# Side-chain swaps in an antibody Fv against a Micromonospora anti-sigma factor antagonist

A surface that mixes small nonpolar side chains with exposed backbone poses two problems for a binder. Alanine, valine and leucine call for a close fit in shape, whereas peptide groups that lose their water may need new hydrogen-bond partners. The site considered here, on an anti-sigma factor antagonist from Micromonospora, combined both features across its helices and the neighbouring strands and loops.

The structures and binding effects described below, however plausible, were computed and not measured.

Target sequence: MQLPTPGEGSGRVVLAPVGDLDIATVPGLERTLDEALGRVGLLEIVVDLSAVTFLDSTAVAALLRGAAEAVGRGATLRLIDPQPVVSRVLRITAVGRLLGLPDDHGDRPPGVADPAPWRR

Starting Fv: VH: QVQLVQSGAEVKKPGASVKVSCKASGYAFSFYFMHWVRQAPGQGLEWMGYIFPLDGYTSYHQNFKDRVTMTRDTSISTAYMELSRLRSDDTAVYYCARLNFIQWKVLAFDIWGQGTTVTVSS VL: DIVMSQSPSSLSASVGDRVTITCKSSQSIYNENLGKNALAWYQQKPGKSPKLLIYWADKLESGVPDRFSGSGSGTDFTLTISSLQPEDFATYYCQQLKGTYTFGQGTKLEIK

The two are predicted to dock like this:
Amino acid sequence: MQLPTPGEGSGRVVLAPVGDLDIATVPGLERTLDEALGRVGLLEIVVDLSAVTFLDSTAVAALLRGAAEAVGRGATLRLIDPQPVVSRVLRITAVGRLLGLPDDHGDRPPGVADPAPWRR
Amino acid sequence: QVQLVQSGAEVKKPGASVKVSCKASGYAFSFYFMHWVRQAPGQGLEWMGYIFPLDGYTSYHQNFKDRVTMTRDTSISTAYMELSRLRSDDTAVYYCARLNFIQWKVLAFDIWGQGTTVTVSS
Amino acid sequence: DIVMSQSPSSLSASVGDRVTITCKSSQSIYNENLGKNALAWYQQKPGKSPKLLIYWADKLESGVPDRFSGSGSGTDFTLTISSLQPEDFATYYCQQLKGTYTFGQGTKLEIK
Repeated sequence: MQLPTPGEGSGRVVLAPVGDLDIATVPGLERTLDEALGRVGLLEIVVDLSAVTFLDSTAVAALLRGAAEAVGRGATLRLIDPQPVVSRVLRITAVGRLLGLPDDHGDRPPGVADPAPWRR
Repeated sequence: QVQLVQSGAEVKKPGASVKVSCKASGYAFSFYFMHWVRQAPGQGLEWMGYIFPLDGYTSYHQNFKDRVTMTRDTSISTAYMELSRLRSDDTAVYYCARLNFIQWKVLAFDIWGQGTTVTVSS
Repeated sequence: DIVMSQSPSSLSASVGDRVTITCKSSQSIYNENLGKNALAWYQQKPGKSPKLLIYWADKLESGVPDRFSGSGSGTDFTLTISSLQPEDFATYYCQQLKGTYTFGQGTKLEIK
């Protein structure tokens, strides 16, 4: 089991998965998310994507479910530092902004139509 | 136009099953949780469970866990709820609802289907 | 499940009245990191699906008149309609979104 060092005194837990996040490896990610979600005083889960080389729909689903569960426990989940290919996928699907990554416009207020999807 | 359009009313006998469909349009179906909620005549709203269409993951309320199956077909942007071993107290309007979830901005069922009336009678 | 208790179960009021409806949760639904409560309010008219009014306990949904407002924190929440209009006679539900997405039992608002 790999559980990254939490941010002491902040309620922050950092998860730093390595390699491909896909159907074969997502169960490991889910276990580490569940462990983080169980911590007393949790305020934030940070998933550091800097060592992640590939991210498929199964992994995206696990991260989105993790974020929903974090909010229910008084916390949040955000992503940081995706590599270029992963960053592009998260940007195209608009999942990145749901999980704390900047979008093409820096932010996007609720209720504003997204001008980008139909142009691509 | 964001909308959810459900299948038509059903009349069933006790012991049968019903499958309600919910077709989404106007948004990226796979990336929003789809919830199911029912309302018996003259009663309040009862949450049944959800499906996450991207991977098909489901979570059911314990009261329905043994009888409900939620599925989806992403190629036609449609979610399904099937309830088996129907009894008269399953008579209700069944709604699908989209969870709009952006951690820092919104958390709510912002779009609802029109409802599907299921009547279970001898 | 987090139990959501609404009060009153029904009330009668006239056009122009100020109305308050309360909702209590059996445990806190506050998100400390966001500084927000996972609570929504819905309006339902007979034969229609629910319509979202308020999210995060106090944020007005787009297109909802500003006579509707929400307040409260932790376990105690209030929906206020500052000046009732004829179209506001409906049933109102609160909902927690912290876990099992439970609803209050509803408050029926009738014309006097």

Binder residues carry the prefix VH or VL, and residues without a prefix belong to the target. Numbering is sequential along each chain and follows no antibody scheme. Each mutant was made from, and compared with, the best design up to that point, called the incumbent.

## CDR-H3 and the flanking loops

Mutant 1 swapped K to G at VH position 105, and the predicted effect was strongly negative. VH K105, in CDR-H3, had only grazed target R108, yet without it the Fv could not be placed reliably on the target. So slight a contact did not explain the loss. Glycine may have made the loop too flexible to hold the preceding residues against the target.

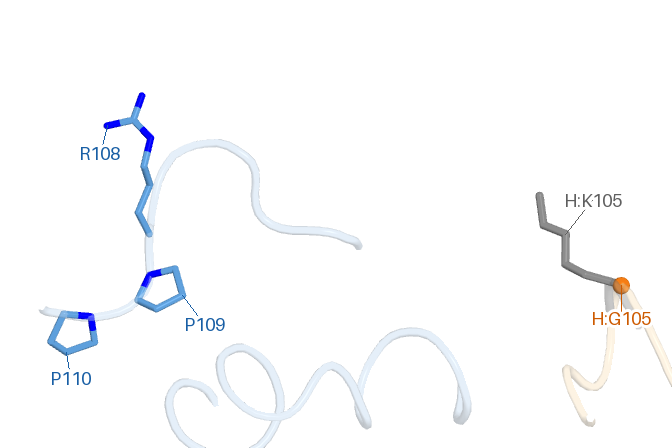
The K to G swap at VH position 105, with the old side chain in gray, the new residue in orange, and target R108, P109 and P110 in blue. Here and below, any dashes link polar atoms that lie close in one sampled model; a bond that most other predictions lack is treated as absent in the text.

Mutant 2 combined L to Y at VH position 54 with N to Q at VL position 31. The modelled interaction became much weaker. VH L54, in CDR-H2, had rested on the helical residues S57, V60 and A61, while VL N31, in CDR-L1, had touched G74 and hydrogen-bonded to the backbone of V71 and A75. The mutant gave no dependable binding geometry. Tyrosine may have crowded the helix, or the longer glutamine may have fitted poorly, but the two effects could not be separated.

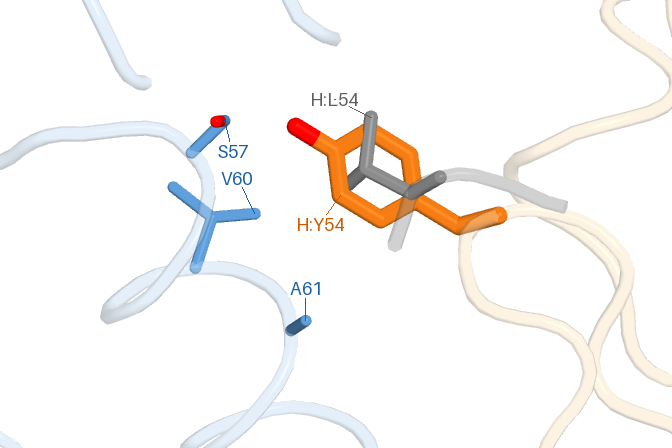
The L to Y swap at VH position 54, beside target S57, V60 and A61.

In mutant 3, L to M at VL position 34 was predicted to impair binding severely. The leucine had lain against T76 on a target strand, and its replacement left the arrangement of the complex uncertain. Both side chains are nonpolar and similar in size, so the branched, less flexible shape of leucine was probably what mattered.

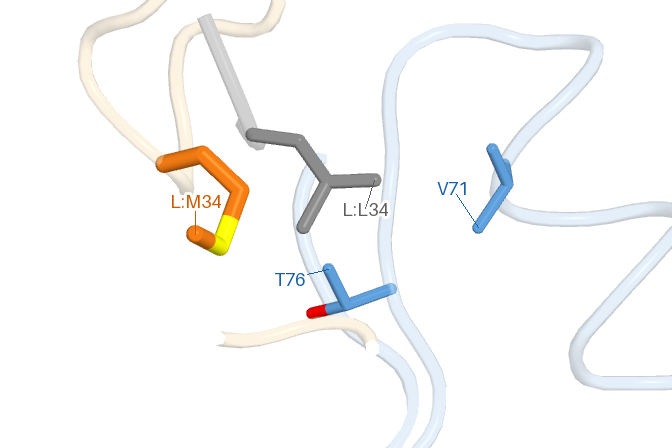
The L to M swap at VL position 34, with target V71 and T76.

Mutant 4 carried Q to L at VH position 103, which had a large negative predicted effect. VH Q103 had contacted V71 and T76 and formed hydrogen bonds to the backbone of L77 and L98. No trustworthy model of the leucine complex emerged. A hydrocarbon side chain cannot make those bonds, which suggested that the amide helped to anchor CDR-H3.

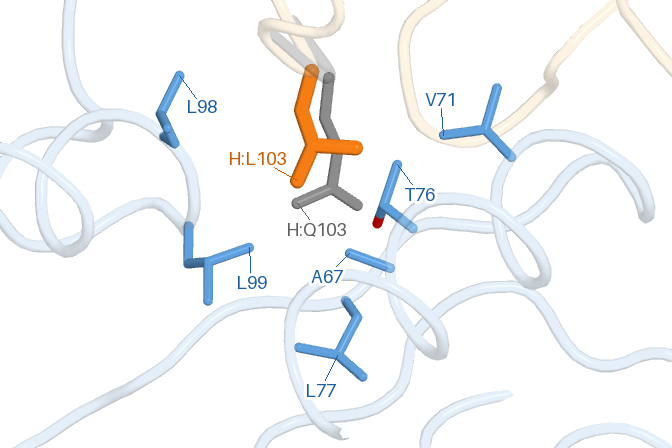
The Q to L swap at VH position 103, among target residues including V71, T76, L77 and L98.

Mutant 5 paired F to D at VH position 33 with N to D at VL position 31, and predicted binding fell sharply. VH F33, in CDR-H1, had covered R65 and A68, and VL N31 had bonded to the target backbone near the end of the same helix. The new contacts could not be assigned with confidence. Loss of the aromatic surface and partial burial of either carboxylate were both plausible causes, although neither swap was tested alone.

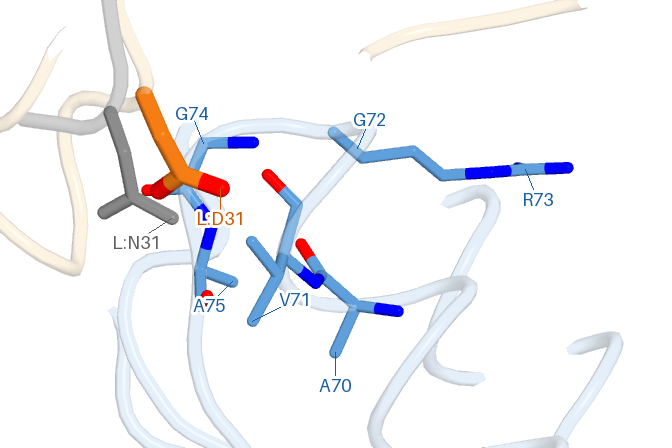
The N to D swap at VL position 31, laid onto the incumbent's pose, with target residues A70 to A75.

Mutant 6 swapped Q to D at VH position 103 and N to I at VL position 31. Together they were predicted to impair binding greatly. Both original amides had hydrogen-bonded to the target backbone, and the mutant had no well-defined bound position. Aspartate is shorter than glutamine and, when charged, cannot donate a hydrogen bond, so it may have shared the shortcoming of leucine at VH position 103. This pair alone did not reveal what the VL swap contributed, and the starting design remained the incumbent.

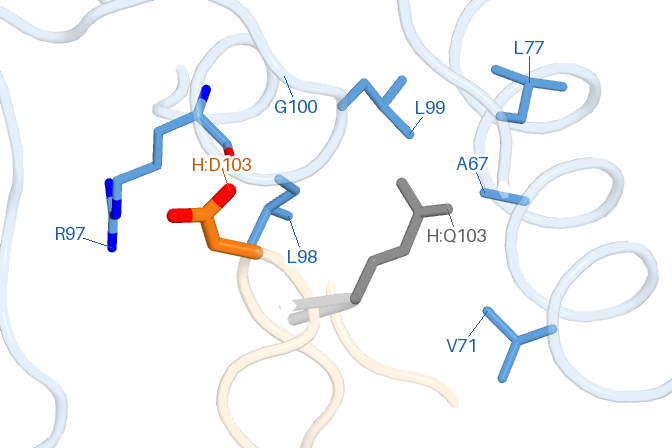
The Q to D swap at VH position 103, laid onto the incumbent's pose, with target residues including V71, L77, R97 and L98.

## The VH loops over the target helices

With F to L at VH position 52, mutant 7 was predicted to improve binding and became the incumbent. Leucine touched A61 and L64, as phenylalanine had, but the Fv shifted on the target. VH F31 gained contacts with V60 and L64, and VH Y32 reached L98. In exchange, VH F101 left A68 and V71, and VH Q103 lost its bond to the L77 backbone. The smaller side chain probably allowed CDR-H1 to settle closer to the nonpolar helical surface.

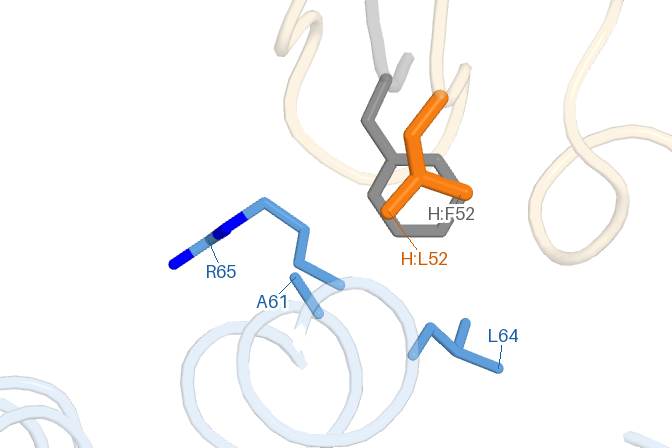
The F to L swap at VH position 52, with target A61, L64 and R65.

Mutant 8 combined Y to H at VH position 32 with L to W at VH position 107. Predicted binding was essentially unchanged, and neither swap was kept. Histidine preserved the contact with L98, and tryptophan lay against A68 and V71, where leucine had only brushed V71. VH F29 and VH S30 gained hydrogen bonds to D114, while VH F101 lost contact with A67. The added contacts thus brought no net advantage in the model.

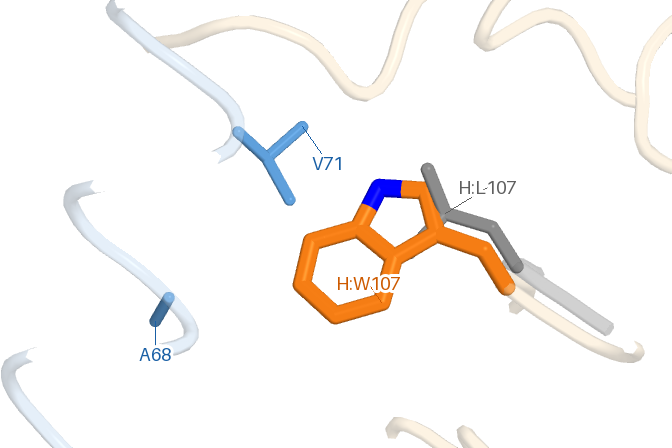
The L to W swap at VH position 107, with target A68 and V71.

Mutant 9 altered the same sites, with Y to M at VH position 32 and L to I at VH position 107, and the modelled interaction weakened drastically. The complex was too uncertain to show what became of the contact with L98 or the marginal one with V71. Since histidine and tryptophan had been tolerated together, VH position 32 may have needed a flat ring, or a β-branched residue at VH position 107 may have distorted CDR-H3.

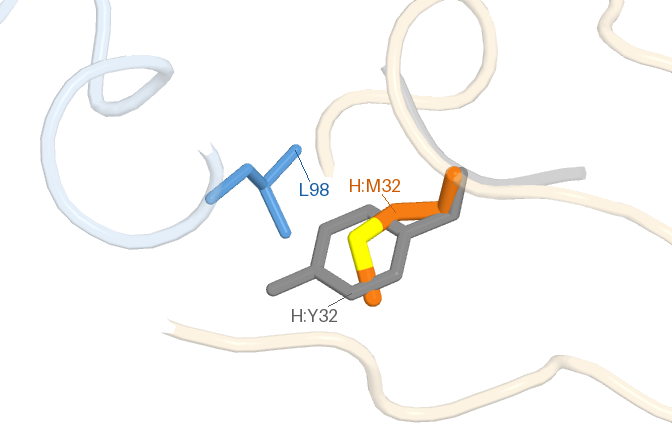
The Y to M swap at VH position 32, beside target L98.

Mutant 10 carried L to F at VH position 52 and N to A at VL position 33. The predicted effect was negative. Phenylalanine touched R65 as well as A61 and L64, and the Fv shifted again: CDR-H3 regained contacts with A68 and V71, while CDR-H1 lost those with V60, L64 and L98. VL A33 retained L43, touched A75 and made a backbone hydrogen bond with G74, but lacked the asparagine's contact with E44 and its bond to T76. Undoing the swap of mutant 7 probably explained at least part of the decline, leaving the cost of alanine unresolved.

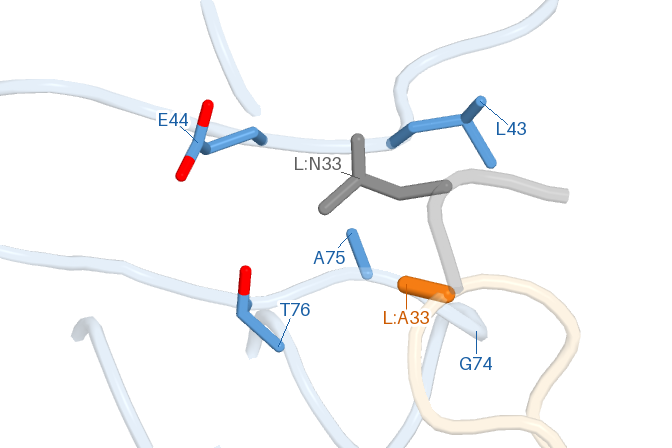
The N to A swap at VL position 33, with target L43, E44, G74, A75 and T76.

In mutant 11, L to M at VH position 54 made the modelled interaction weaker. Methionine met the same residues as leucine, namely S57, V60 and A61, and elsewhere VL E32 lost a backbone hydrogen bond with G74. The local contacts offered no clear explanation. A preference for a compact, branched side chain would fit both this result and that of the tyrosine-bearing mutant 2.

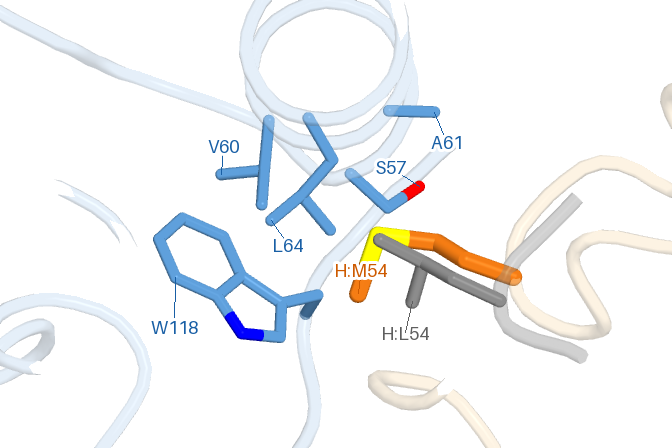
The L to M swap at VH position 54, with target S57, V60, A61, L64 and W118.

## CDR-L1, CDR-H1 and the tip of CDR-H3

Mutant 12 introduced N to I at VL position 31 on its own. The predicted effect was positive, and the swap was carried forward. In the incumbent, asparagine had contacted G74 and A75 and bonded to the A75 backbone, whereas isoleucine kept the contacts without the bond. VH F101 regained A68 and V71, and VL N33 formed a hydrogen bond to E44. Meanwhile, VH F31 lost L64, and the bonds from VH Q103 to the L101 backbone and from VH W104 to the L77 backbone disappeared.

Nonpolar cover apparently suited this glycine-alanine loop better than an amide did. The result also pointed to aspartate at VH position 103 as the likelier liability in mutant 6, although that mutant had a different residue at VH position 52.

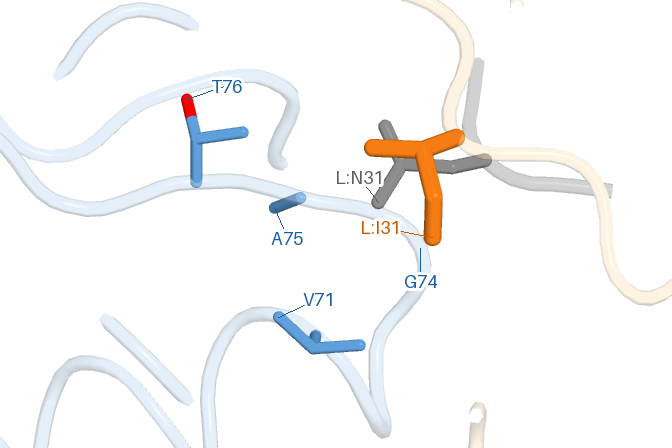
The N to I swap at VL position 31, with target V71, G74, A75 and T76.

Mutant 13 joined F to Y at VH position 31 with Y to L at VL position 30. The modelled interaction grew stronger, and both swaps entered the incumbent. VH Y31 kept the ring's contacts with V60, T93, V95 and W118, added L64 and P115, and hydrogen-bonded to the P115 backbone. VL position 30 scarcely reached G74 with either side chain. The CDR-H3 bonds to L101 and L77 returned, VH F101 traded A68 and V71 for L98, and VL N33 lost its bond to E44. The added hydroxyl offered the more evident explanation, but no mutant isolated it.

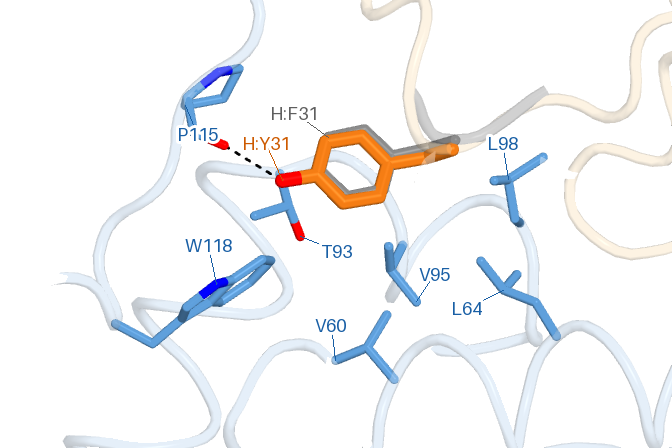
The F to Y swap at VH position 31, among target residues including V60, L64, V95, P115 and W118.

Mutant 14 swapped W to G at VH position 104, with a roughly neutral predicted effect, so the incumbent stood. Tryptophan had lain against A67, V71 and T76 and bonded to the L77 backbone, whereas glycine made no persistent contact. However, VH F101 picked up V71, and VH Q103 took over T76 and the L77 bond. These moves cost VH F101 its contact with L98 and VH Q103 its bonds to R97 and L101. Rearrangement within the loop appeared to compensate for the missing ring.

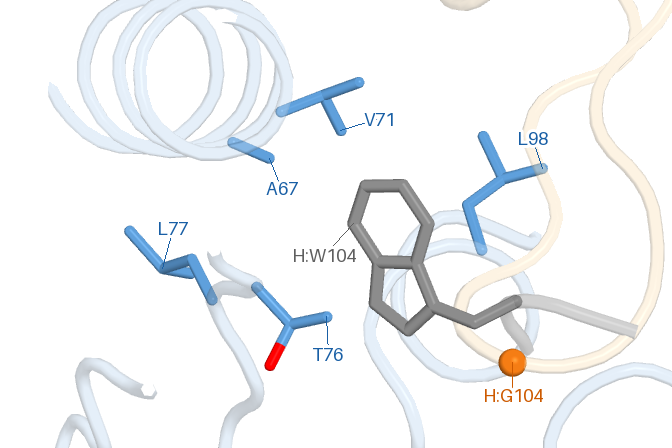
The W to G swap at VH position 104, with target A67, V71, T76, L77 and L98.

## The interface as a whole

Mutant 13 was the best design overall and was predicted to bind far better than the start. It carried F to Y at VH position 31, F to L at VH position 52, Y to L at VL position 30 and N to I at VL position 31.

Final Fv: VH: QVQLVQSGAEVKKPGASVKVSCKASGYAFSYYFMHWVRQAPGQGLEWMGYILPLDGYTSYHQNFKDRVTMTRDTSISTAYMELSRLRSDDTAVYYCARLNFIQWKVLAFDIWGQGTTVTVSS VL: DIVMSQSPSSLSASVGDRVTITCKSSQSILIENLGKNALAWYQQKPGKSPKLLIYWADKLESGVPDRFSGSGSGTDFTLTISSLQPEDFATYYCQQLKGTYTFGQGTKLEIK

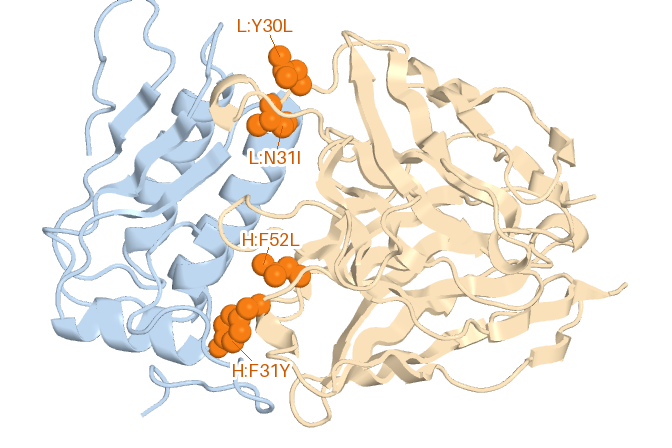
The whole final complex, with the target in pale blue, the binder in pale orange, and side chains that differ from the start as orange spheres.

On the target helices, the predictions favored leucines at VH positions 52 and 54, covering the stretch from S57 to L64. They also favored an aromatic residue at VH position 31, possibly best with a hydroxyl able to reach the P115 backbone, and were consistent with a ring at VH position 32 against L98. VH F33 covered L64 and A68, and VH D55, which was never varied, formed a salt bridge with R65. Near the strands and loops, the preferred residues were a backbone-bonding glutamine at VH position 103, isoleucine at VL position 31 over G74 and A75, and leucine at VL position 34 against T76.

The predictions argued against phenylalanine at VH position 52, methionine at VH position 54 or VL position 34, loss of the amide at VH position 103, and glycine at VH position 105. Extent of contact was an unreliable guide to what could be spared, since the closely packed VH W104 was replaceable by glycine and the marginally contacting VH K105 was not.